The target is CinA, a competence/damage-inducible domain protein from Mobiluncus mulieris.

Target sequence: MNSTTPKPDEPNLGEAMDSPQLVATLLAQLARRGWKLAGAESLTGGMITSTIVDVPGASEVLLGGVVTYTDAIKNQVLGVSETLLETYTAYSGECALAMAAGARKLFGAEIAFAATGVAGPGSDQGFNPGIGFVACVSPSSSRIRSLRLPADWERGRIREAFTRAALDLIHEVLATDTGRNPVLGLPR

Starting nanobody, numbered sequentially along the chain: QVQLVESGGGLVQAGDSLRVSCAGSGFTFSIAGMGWFRQAPGKEREFVASISFDGSANYADSVRGRFTISRDNAESMMYLQMNSLKPEDTAVYYCAADLTGTGIATRPSDYDYWGQGTQVTVSS

The two are predicted to dock like this:
Amino acid sequence: MNSTTPKPDEPNLGEAMDSPQLVATLLAQLARRGWKLAGAESLTGGMITSTIVDVPGASEVLLGGVVTYTDAIKNQVLGVSETLLETYTAYSGECALAMAAGARKLFGAEIAFAATGVAGPGSDQGFNPGIGFVACVSPSSSRIRSLRLPADWERGRIREAFTRAALDLIHEVLATDTGRNPVLGLPR
Amino acid sequence: QVQLVESGGGLVQAGDSLRVSCAGSGFTFSIAGMGWFRQAPGKEREFVASISFDGSANYADSVRGRFTISRDNAESMMYLQMNSLKPEDTAVYYCAADLTGTGIATRPSDYDYWGQGTQVTVSS
């Protein structure tokens, strides 16, 4: 594994699919598993859900999404712990994970995404624009990804980058989740 | 992959004490709300105790004063100390995790991940 290996200017391997192609792939993978998808958004304001809806066939997989923009609503709608929000703030991986778990339960989905962070242009609670997290919770996995985007990006560009990161994270979870959760065999 | 593994179950006499444990892996244990549930044959799974990530505990009335829930976030462990055991405490005991972090969740549907259970039998 050599860092000196040149990367050709092929179809962008680091961004192998544009977002509509990625969503179409995700929808097909989820449909094959019989899994439903849901989400919770903060700074992205519904953009992740809207990007998924733009692709025909989303209605077979996507149950819905919520925009929980304030701490109080994160607690009230998703059940994100008040103590968690006080301890780590809304701009934390802890909060993103709790939002995804809350959405998964709220909608009865197998898999859920979340995004929370600072869109800017101003800082909030000492965090610069572009700082935040995406999360994804599935039957056998929970994952967080931090983002640290240039603070001088426009608000819309930051929100788009978080949206893409959420879609990428869902894709990664699907690639590593076995699909058939080994039935724990007991509860329910 | 998320795992919750219970241990420490067994057969004891009425009035005895027993401690069951739960090891968590594959998720961020330190921020999860954790819970114990139990299920006797032919009965619905029922809430026993829960604990928030910062250590605040909640108990079902039937066990309050006899059972103590605790956690060790550094070791990703949760415990249930069961004192003054009664035959009606006989059940499979399940560990559960709630990634929203509350310590007050009492319904099975509030929990994201579950262990396989450990049998506790209390003979009279």
């Amino acid at each position: 594994m050599n860092s000196t290996t040149p990367k050709p200017d092929e179809p962008n391997l680091g961004e192998a699919m544009d977002s509509p192609q990625l969503v179409a792939t995700l929808l097909a993978q989820l449909a094959r598993r019989g899994w439903k998808l849901a989400g919770a958004e903060s700074l992205t304001g519904g953009m992740i859900t809207s990007t998924i809806v733009d692709v025909p066939g989303a209605s077979e997989v996507l149950l819905g999404g919520v925009v929980t923009y304030t701490d109080a609503i994160k607690n009230q709608v998703l059940g994100v712990s008040e103590t968690l929000l006080e301890t780590y703030t809304a701009y934390s991986g802890e909060c993103a994970l709790a939002m995804a778990a809350g959405a998964r339960k709220l909608f009865g989905a197998e898999i859920a995404f979340a995004a929370t962070g600072v869109a800017g242009p101003g800082s909030d609670q000492g965090f610069n624009p572009g700082i935040g997290f995406v999360a994804c919770v599935s039957p056998s996995s929970s994952r967080i990804r931090s983002l640290r985007l240039p603070a001088d990006w426009e608000r819309g560009r930051i929100r788009e980058a978080f949206t893409r990161a959420a879609l990428d994270l869902i894709h990664e979870v699907l690639a590593t989740d076995t699909g058939r959760n080994p039935v724990l065999g007991l509860p329910r | 992959q998320v795992q919750l593994v219970e241990s420490g179950g067994g057969l004891v006499q009425a009035g005895d004490s027993l401690r069951v444990s739960c090891a968590g892996s594959g998720f961020t244990f330190s921020i999860a709300g954790m819970g114990w549930f139990r299920q006797a044959p032919g009965k619905e799974r029922e809430f026993v105790a829960s604990i928030s990530f910062d250590g605040s505990a909640n108990y079902a009335d039937s066990v309050r004063g006899r059972f103590t829930i605790s956690r060790d976030n550094a070791e990703s462990m949760m415990y249930l100390q069961m004192n003054s055991l009664k035959p009606e405490d006989t059940a499979v005991y399940y560990c559960a995790a709630d990634l929203t972090g509350t310590g007050i969740a009492t319904r099975p549907s509030d929990y994201d991940y579950w262990g396989q259970g450990t049998q506790v039998t209390v003979s009279s």

All structures and binding outcomes here are computed predictions, not measurements.

Q: The first step is G33T, at a CDR1 glycine with no steady target contact. Does predicted binding improve over the starting sequence?

A: No, it is on a par, so the start remains the parent sequence. Threonine finds no lasting partner either.

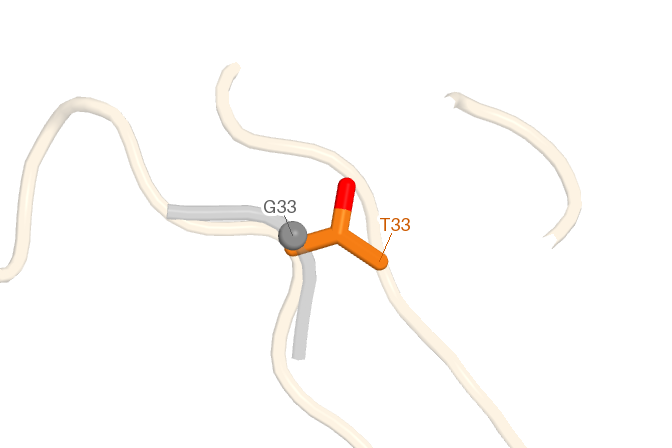
G33T, with the old side chain gray and the new one orange; target residues, blue in close-ups, are too distant to appear. In every panel, a dashed line is a polar contact in that particular model; only those that persist from model to model count as bonds in the text.

Q: In CDR1, Gly26 grazes the target's Ser142. In CDR3, Thr100 packs on target Gly79 and Ala101 and hydrogen-bonds to the backbones of Gly79 and Ser81. Is G26N/T100N likely to make the binder stickier?

A: No, likely far less sticky. No reliable complex emerges. Asparagine may fit threonine's niche poorly, but either substitution could be responsible.

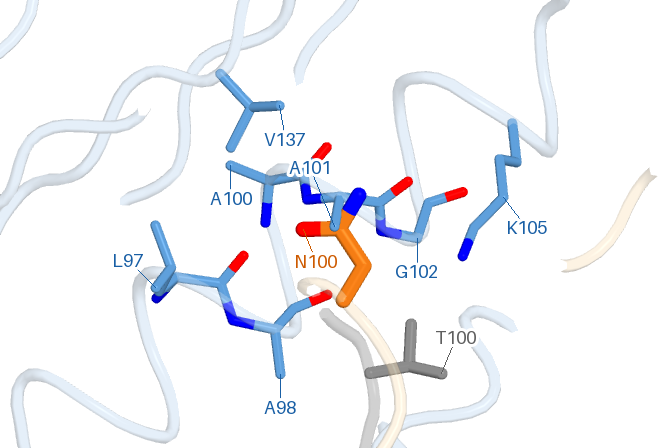
T100N overlaid on the parent's pose, near target Ala98, Ala101, Gly102 and Lys105.

Q: Asp54 in CDR2 brushes the target's Thr83, and Thr102 in CDR3 rests against target Ser81. Is D54K/T102S beneficial, detrimental or neutral?

A: Beneficial in the prediction, and it becomes the parent sequence. Lys54 packs on target Thr83 and Thr87 and hydrogen-bonds to the latter, which the binder's Phe53 now also reaches. Ser102 only skims target Ser81. Lysine's reach may help, though neither substitution is tried alone.

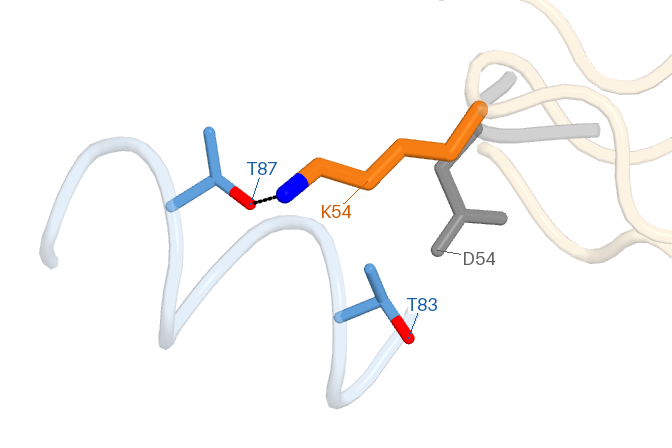
D54K beside target Thr83 and Thr87.

Q: In CDR3, Asp110 hydrogen-bonds through its backbone to the target's Lys105, and Tyr113 bonds to the backbones of target Ser138 and Ser141. Does D110E/Y113S improve on the parent sequence?

A: No, predicted binding declines sharply, with no dependable placement on the target. Serine is probably too short to replace tyrosine, although Glu110 may contribute.

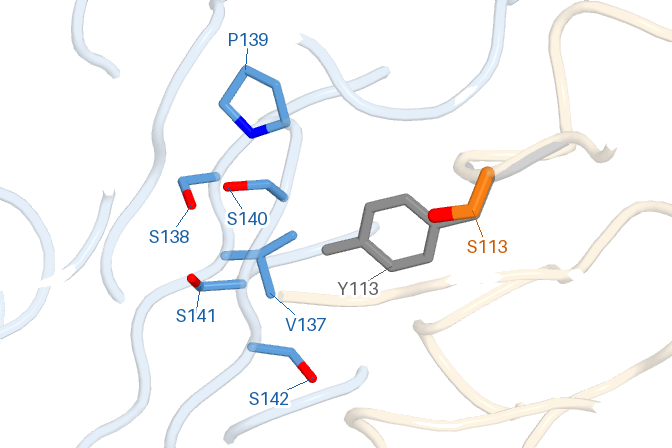
Y113S overlaid on the parent's pose, beside target Val137 through Ser142.

Q: Ser109 in CDR3 lightly touches the target's Lys105, to which its neighbor Asp110 bonds. Is S109E/D110S likely to be stickier?

A: No, likely less sticky. Ser110 keeps the backbone bond, Glu109 forms no salt bridge, and the binder's Leu99 leaves target Leu97. Moving a negative charge along the loop may cost some attraction to the lysine.

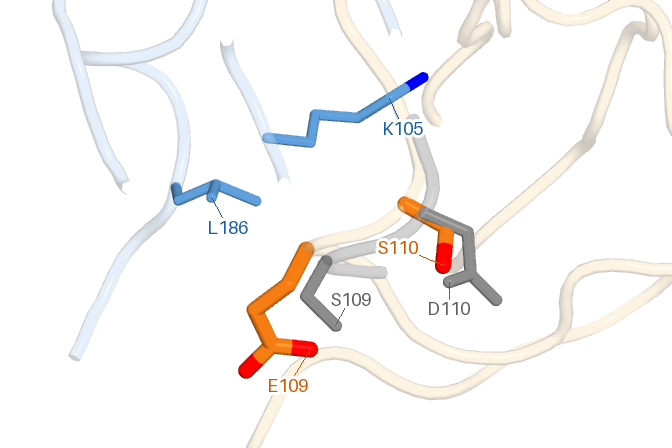
S109E/D110S near target Lys105 and Leu186.

Q: Phe53 in CDR2 packs on the target's helical Thr83, Leu84, Thr87 and Tyr88. Which label suits F53Y: beneficial, detrimental or neutral?

A: Strongly detrimental, as modelled. Tyr53 keeps most of the packing and adds hydrogen bonds to target Thr87 and the Thr83 backbone, while the binder's Lys54 stops packing on Thr87. These contacts hardly explain such a drop; perhaps the hydroxyl gives up more by leaving water than it regains.

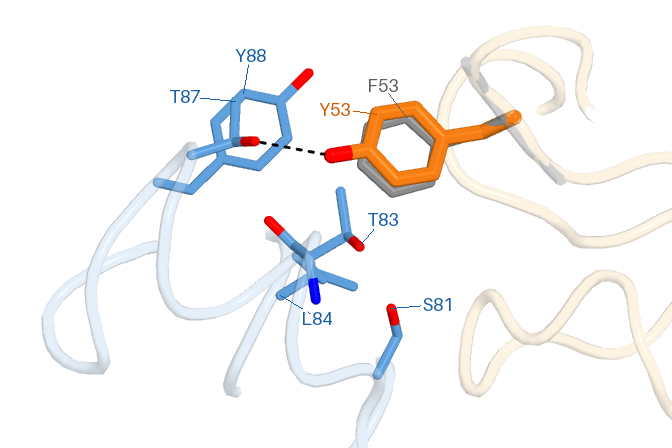
F53Y against target Thr83, Leu84, Thr87 and Tyr88.

Q: Ser109 still makes only glancing contact with the target's Lys105. Does S109D improve predicted binding?

A: No, it is on a par, and the parent sequence stays. Asp109 forms a salt bridge with target Arg188, but the binder's Phe53 and Leu99 lose target Thr87 and Leu97, respectively. A bridge to the chain's last, probably mobile, residue may be worth little.

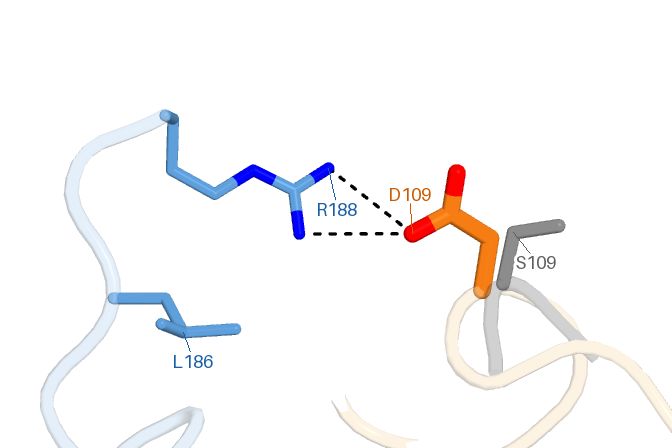
S109D near target Leu186 and Arg188.

Q: Phe53 lies against the target's Thr83, Leu84, Thr87 and Tyr88, while Gly33 and CDR3's Gly103 and Pro108 have no steady partners. Is G33T/F53L/G103D/P108L likely to be stickier?

A: Yes, likely stickier, and all four substitutions carry forward. Leu53 packs only on target Thr83, Asp103 grazes it, and Thr33 and Leu108 hold no contact. The binder's Ile31 gains target Leu84, while Lys54 and Leu99 lose packing on target Thr87 and Val137. The contacts leave the gain unexplained; loop shape may matter.

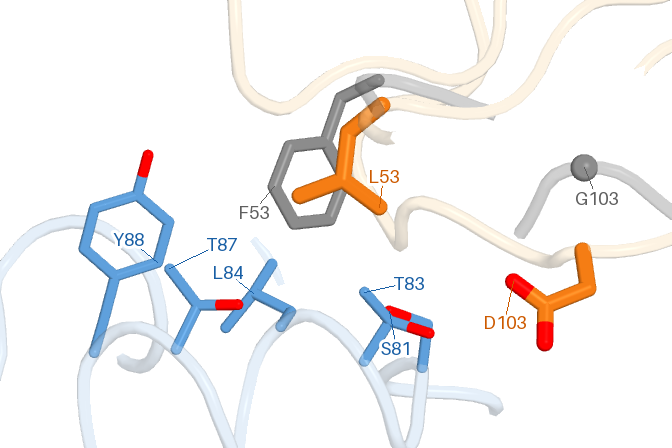
F53L and G103D near target Ser81, Thr83, Leu84, Thr87 and Tyr88.

Q: Ile31 in CDR1 sits against the target's Leu84, Tyr88 and Glu94. Is I31L beneficial, detrimental or neutral?

A: Highly detrimental, by prediction. Leu31 keeps target Tyr88 and Glu94 but misses Leu84, and the binder's Leu99 comes off target Ala101. These side chains are isomers, so shape probably matters more here than hydrophobicity alone.

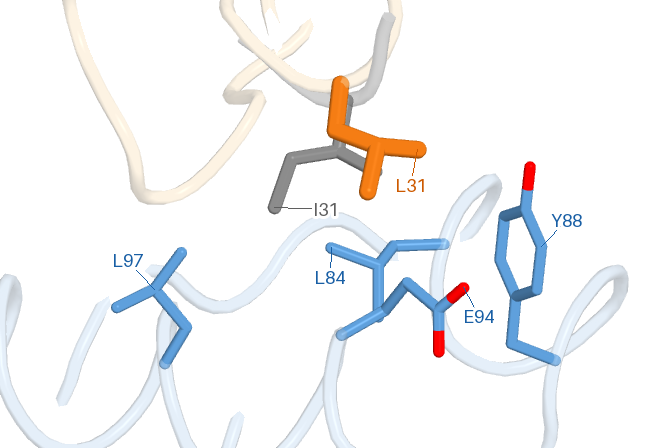
I31L among target Leu84, Tyr88, Glu94 and Leu97.

Q: Thr28 in CDR1 just reaches the target's Leu97 and Ile144. Does T28L bind better than the parent sequence?

A: Yes, predicted binding improves, giving a new parent sequence. Leu28 packs on target Glu94 and Leu97, and the binder's Leu53 picks up target Leu84. A longer, nonpolar side chain seems to cover helix surface that threonine leaves open.

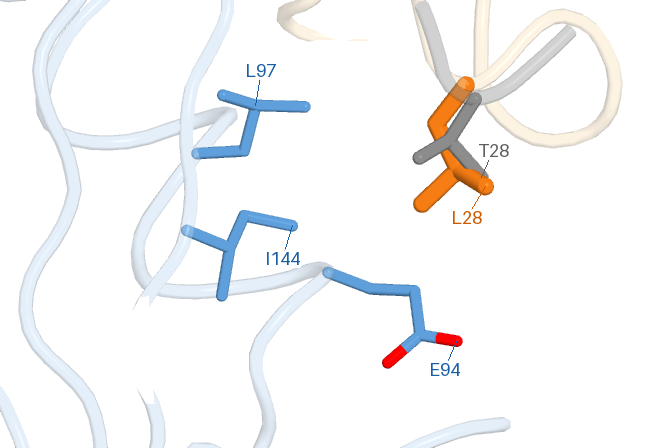
T28L near target Glu94, Leu97 and Ile144.

Q: Leu53 packs on the target's Thr83 and Leu84, and Leu108 brushes target Leu186. Ala57 in CDR2 and Ile104 in CDR3 lack steady contacts. Is L53F/A57T/I104Y/L108P likely to be stickier?

A: No, likely unchanged, so none is kept. Phe53 regains target Thr87 and Tyr88, Lys54 packs on target Thr87, and Asp103 hydrogen-bonds to target Thr83. The other three substituted residues have no steady partners. Position 53 appears to accept either nonpolar side chain.

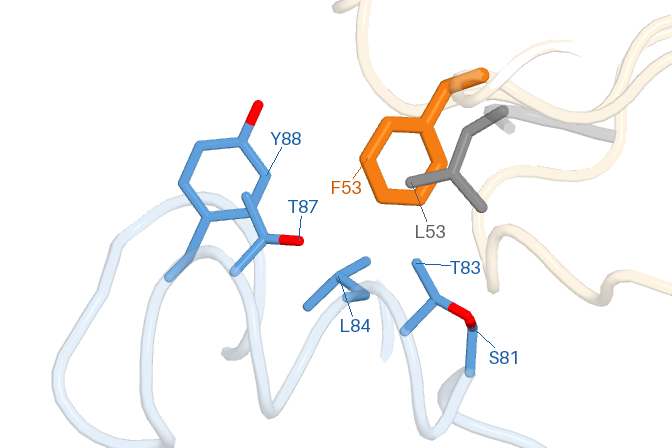
L53F against target Thr83, Leu84, Thr87 and Tyr88.

Q: Asp110 bonds to the target's Lys105, while Tyr113 bonds to the backbones of target Ser138 and Ser141 and packs on Pro139. Is D110Q/Y113T beneficial, detrimental or neutral?

A: Detrimental, as computed. Gln110 preserves the backbone bond and Asp103 gains a bond to target Thr83, but Thr113 loses hold of the target, and the binder's Gln1 loses its bond to target Ser140. Weaker anchoring on that loop is a plausible cause, though the lost charge may also count.

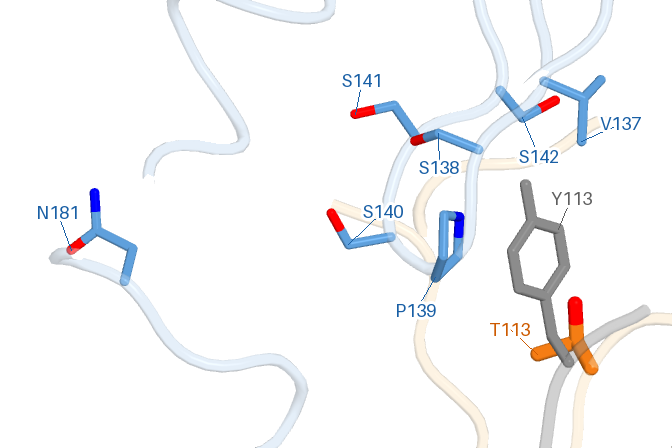
Y113T beside target Val137 through Ser142 and Asn181.

Q: Leu28 packs on the target's Glu94 and Leu97, Lys54 on target Thr83, Thr100 on target Gly79 and Ala101, and Tyr113 on target Pro139. The last two also hydrogen-bond to target backbone. Does L28F/K54R/T100F/Y113F improve predicted binding?

A: No, it declines steeply, and no trustworthy pose is found. Phe100 may crowd its site, and Phe113 lacks tyrosine's bonding hydroxyl, but the four effects cannot be separated.

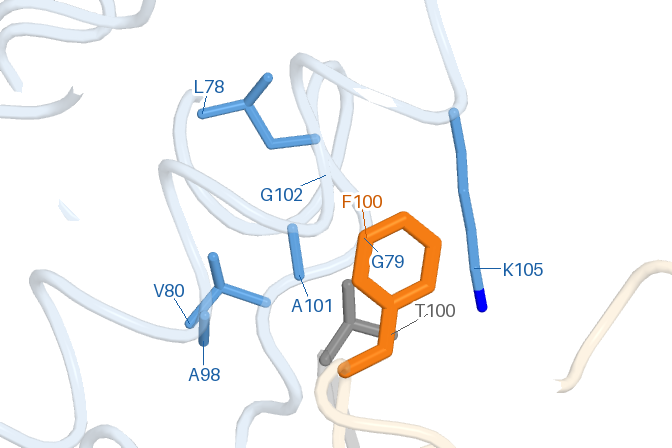
T100F near target Gly79, Ala101, Gly102 and Lys105.

Q: Thr100 bonds to the target's Gly79 and Ser81, and Asp112 in CDR3 forms salt bridges with target Arg104 and Lys105. Is T100I/D112Y likely to be stickier?

A: No, likely much less sticky. Ile100 packs on target Gly79, Ala101, Gly102 and Lys105 without hydrogen bonds. Tyr112 packs on target Arg104, Ser138 and Pro139 without salt bridges. The binder's Asp98 also loses its bridge to target Lys105, though Asp110 swaps its backbone bond for one. Extra packing apparently cannot replace the polar network.

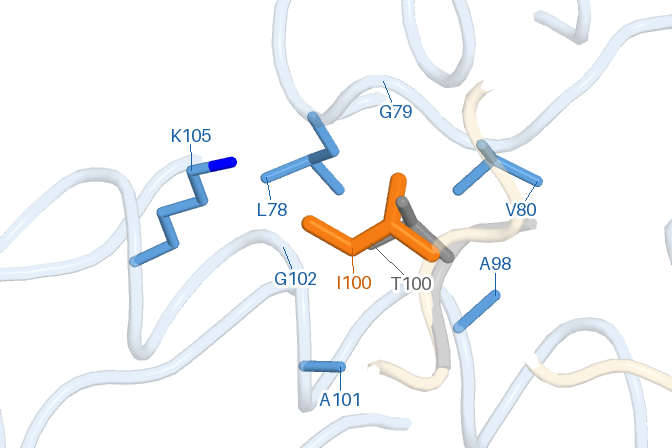
T100I near target Gly79, Ala101, Gly102 and Lys105.

Q: Ser109 again sits at the fringe of the target's Lys105. Is S109F beneficial, detrimental or neutral?

A: Neutral in the model, leaving the parent sequence in place. Phe109 merely brushes target Lys105 and Pro187, suggesting there is no pocket here to fill.

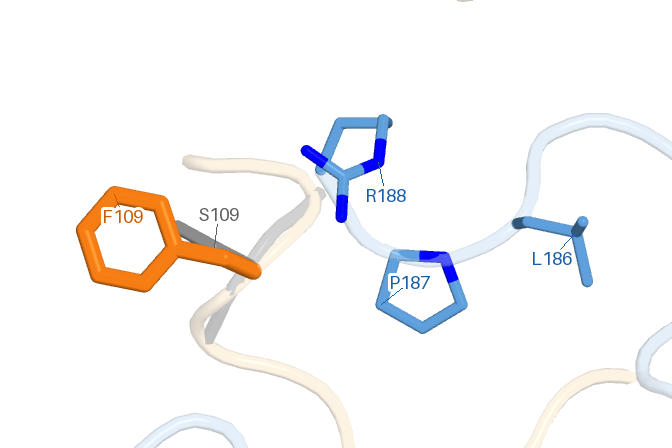
S109F near target Leu186, Pro187 and Arg188.

Q: Phe27 in CDR1 grazes the target's Ser142, and Leu108 grazes target Leu186. Ile31 packs on target Leu84, Tyr88 and Glu94, and Thr100 bonds to target Gly79 and Ser81. Does F27W/I31T/T100R/L108T improve on the parent sequence?

A: No, predicted binding declines. Trp27 packs on target Leu97 and Ser142, but Leu28 loses its packing and Thr31 retains only target Glu94. Arg100 keeps bonding to target Ser81, yet loses the Gly79 bond and nears the like-charged Lys105. Thr108 skims target Arg188. Lost packing and repulsion may both contribute.

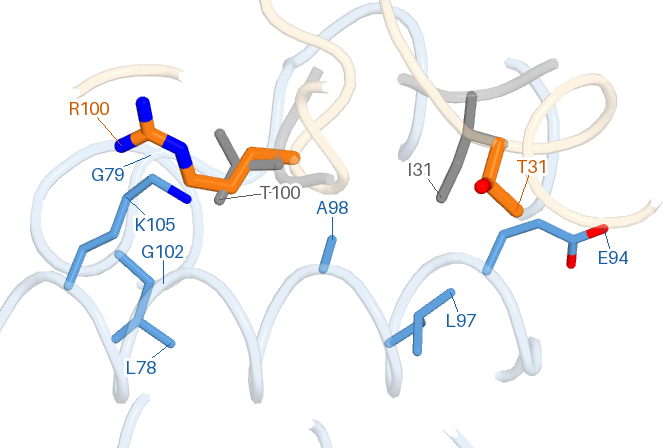
T100R and I31T near target Gly79, Glu94, Leu97 and Lys105.

The best design combines T28L/G33T/F53L/D54K/T102S/G103D/P108L and is predicted to bind far better than the start, with a confidently modelled interface.

Its sequence: QVQLVESGGGLVQAGDSLRVSCAGSGFLFSIATMGWFRQAPGKEREFVASISLKGSANYADSVRGRFTISRDNAESMMYLQMNSLKPEDTAVYYCAADLTGSDIATRLSDYDYWGQGTQVTVSS

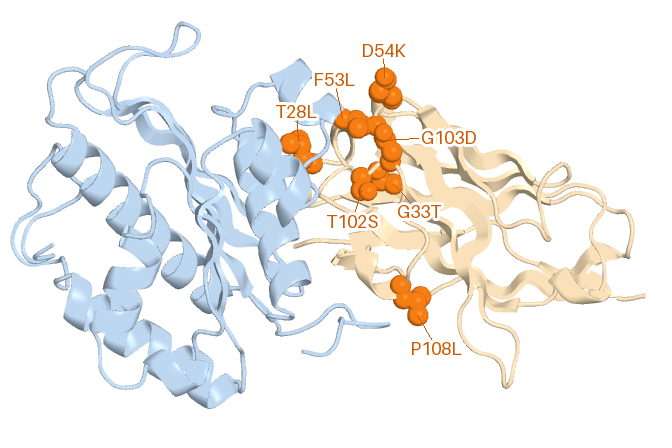
The final complex, with the target pale blue, the binder pale orange and the substituted side chains as orange spheres.

What does this target want? Along its helical Thr83, Leu84, Tyr88, Glu94 and Leu97, the predictions favor well-shaped nonpolar side chains from the binder: leucine at 28, isoleucine at 31, and leucine or phenylalanine at 53, with lysine alongside at 54. They disfavor leucine at 31 and tyrosine at 53.

They also favor keeping the binder's polar anchors. Thr100 bonds to the target's Gly79 and Ser81, while neighboring Leu99 packs on target Ala101. Asp98, Asp110 and Asp112 face the target's basic Arg104 and Lys105 patch. Tyr113, Gln1 and Val2 hold the target loop from Ser138 to Ser141. Every variant replacing binder residue 100, 110, 112 or 113 fares worse in prediction, though none changes one of them alone. Avoid bulk or positive charge at 100, a small side chain at 113 and loss of the acidic residues, and expect little from position 109.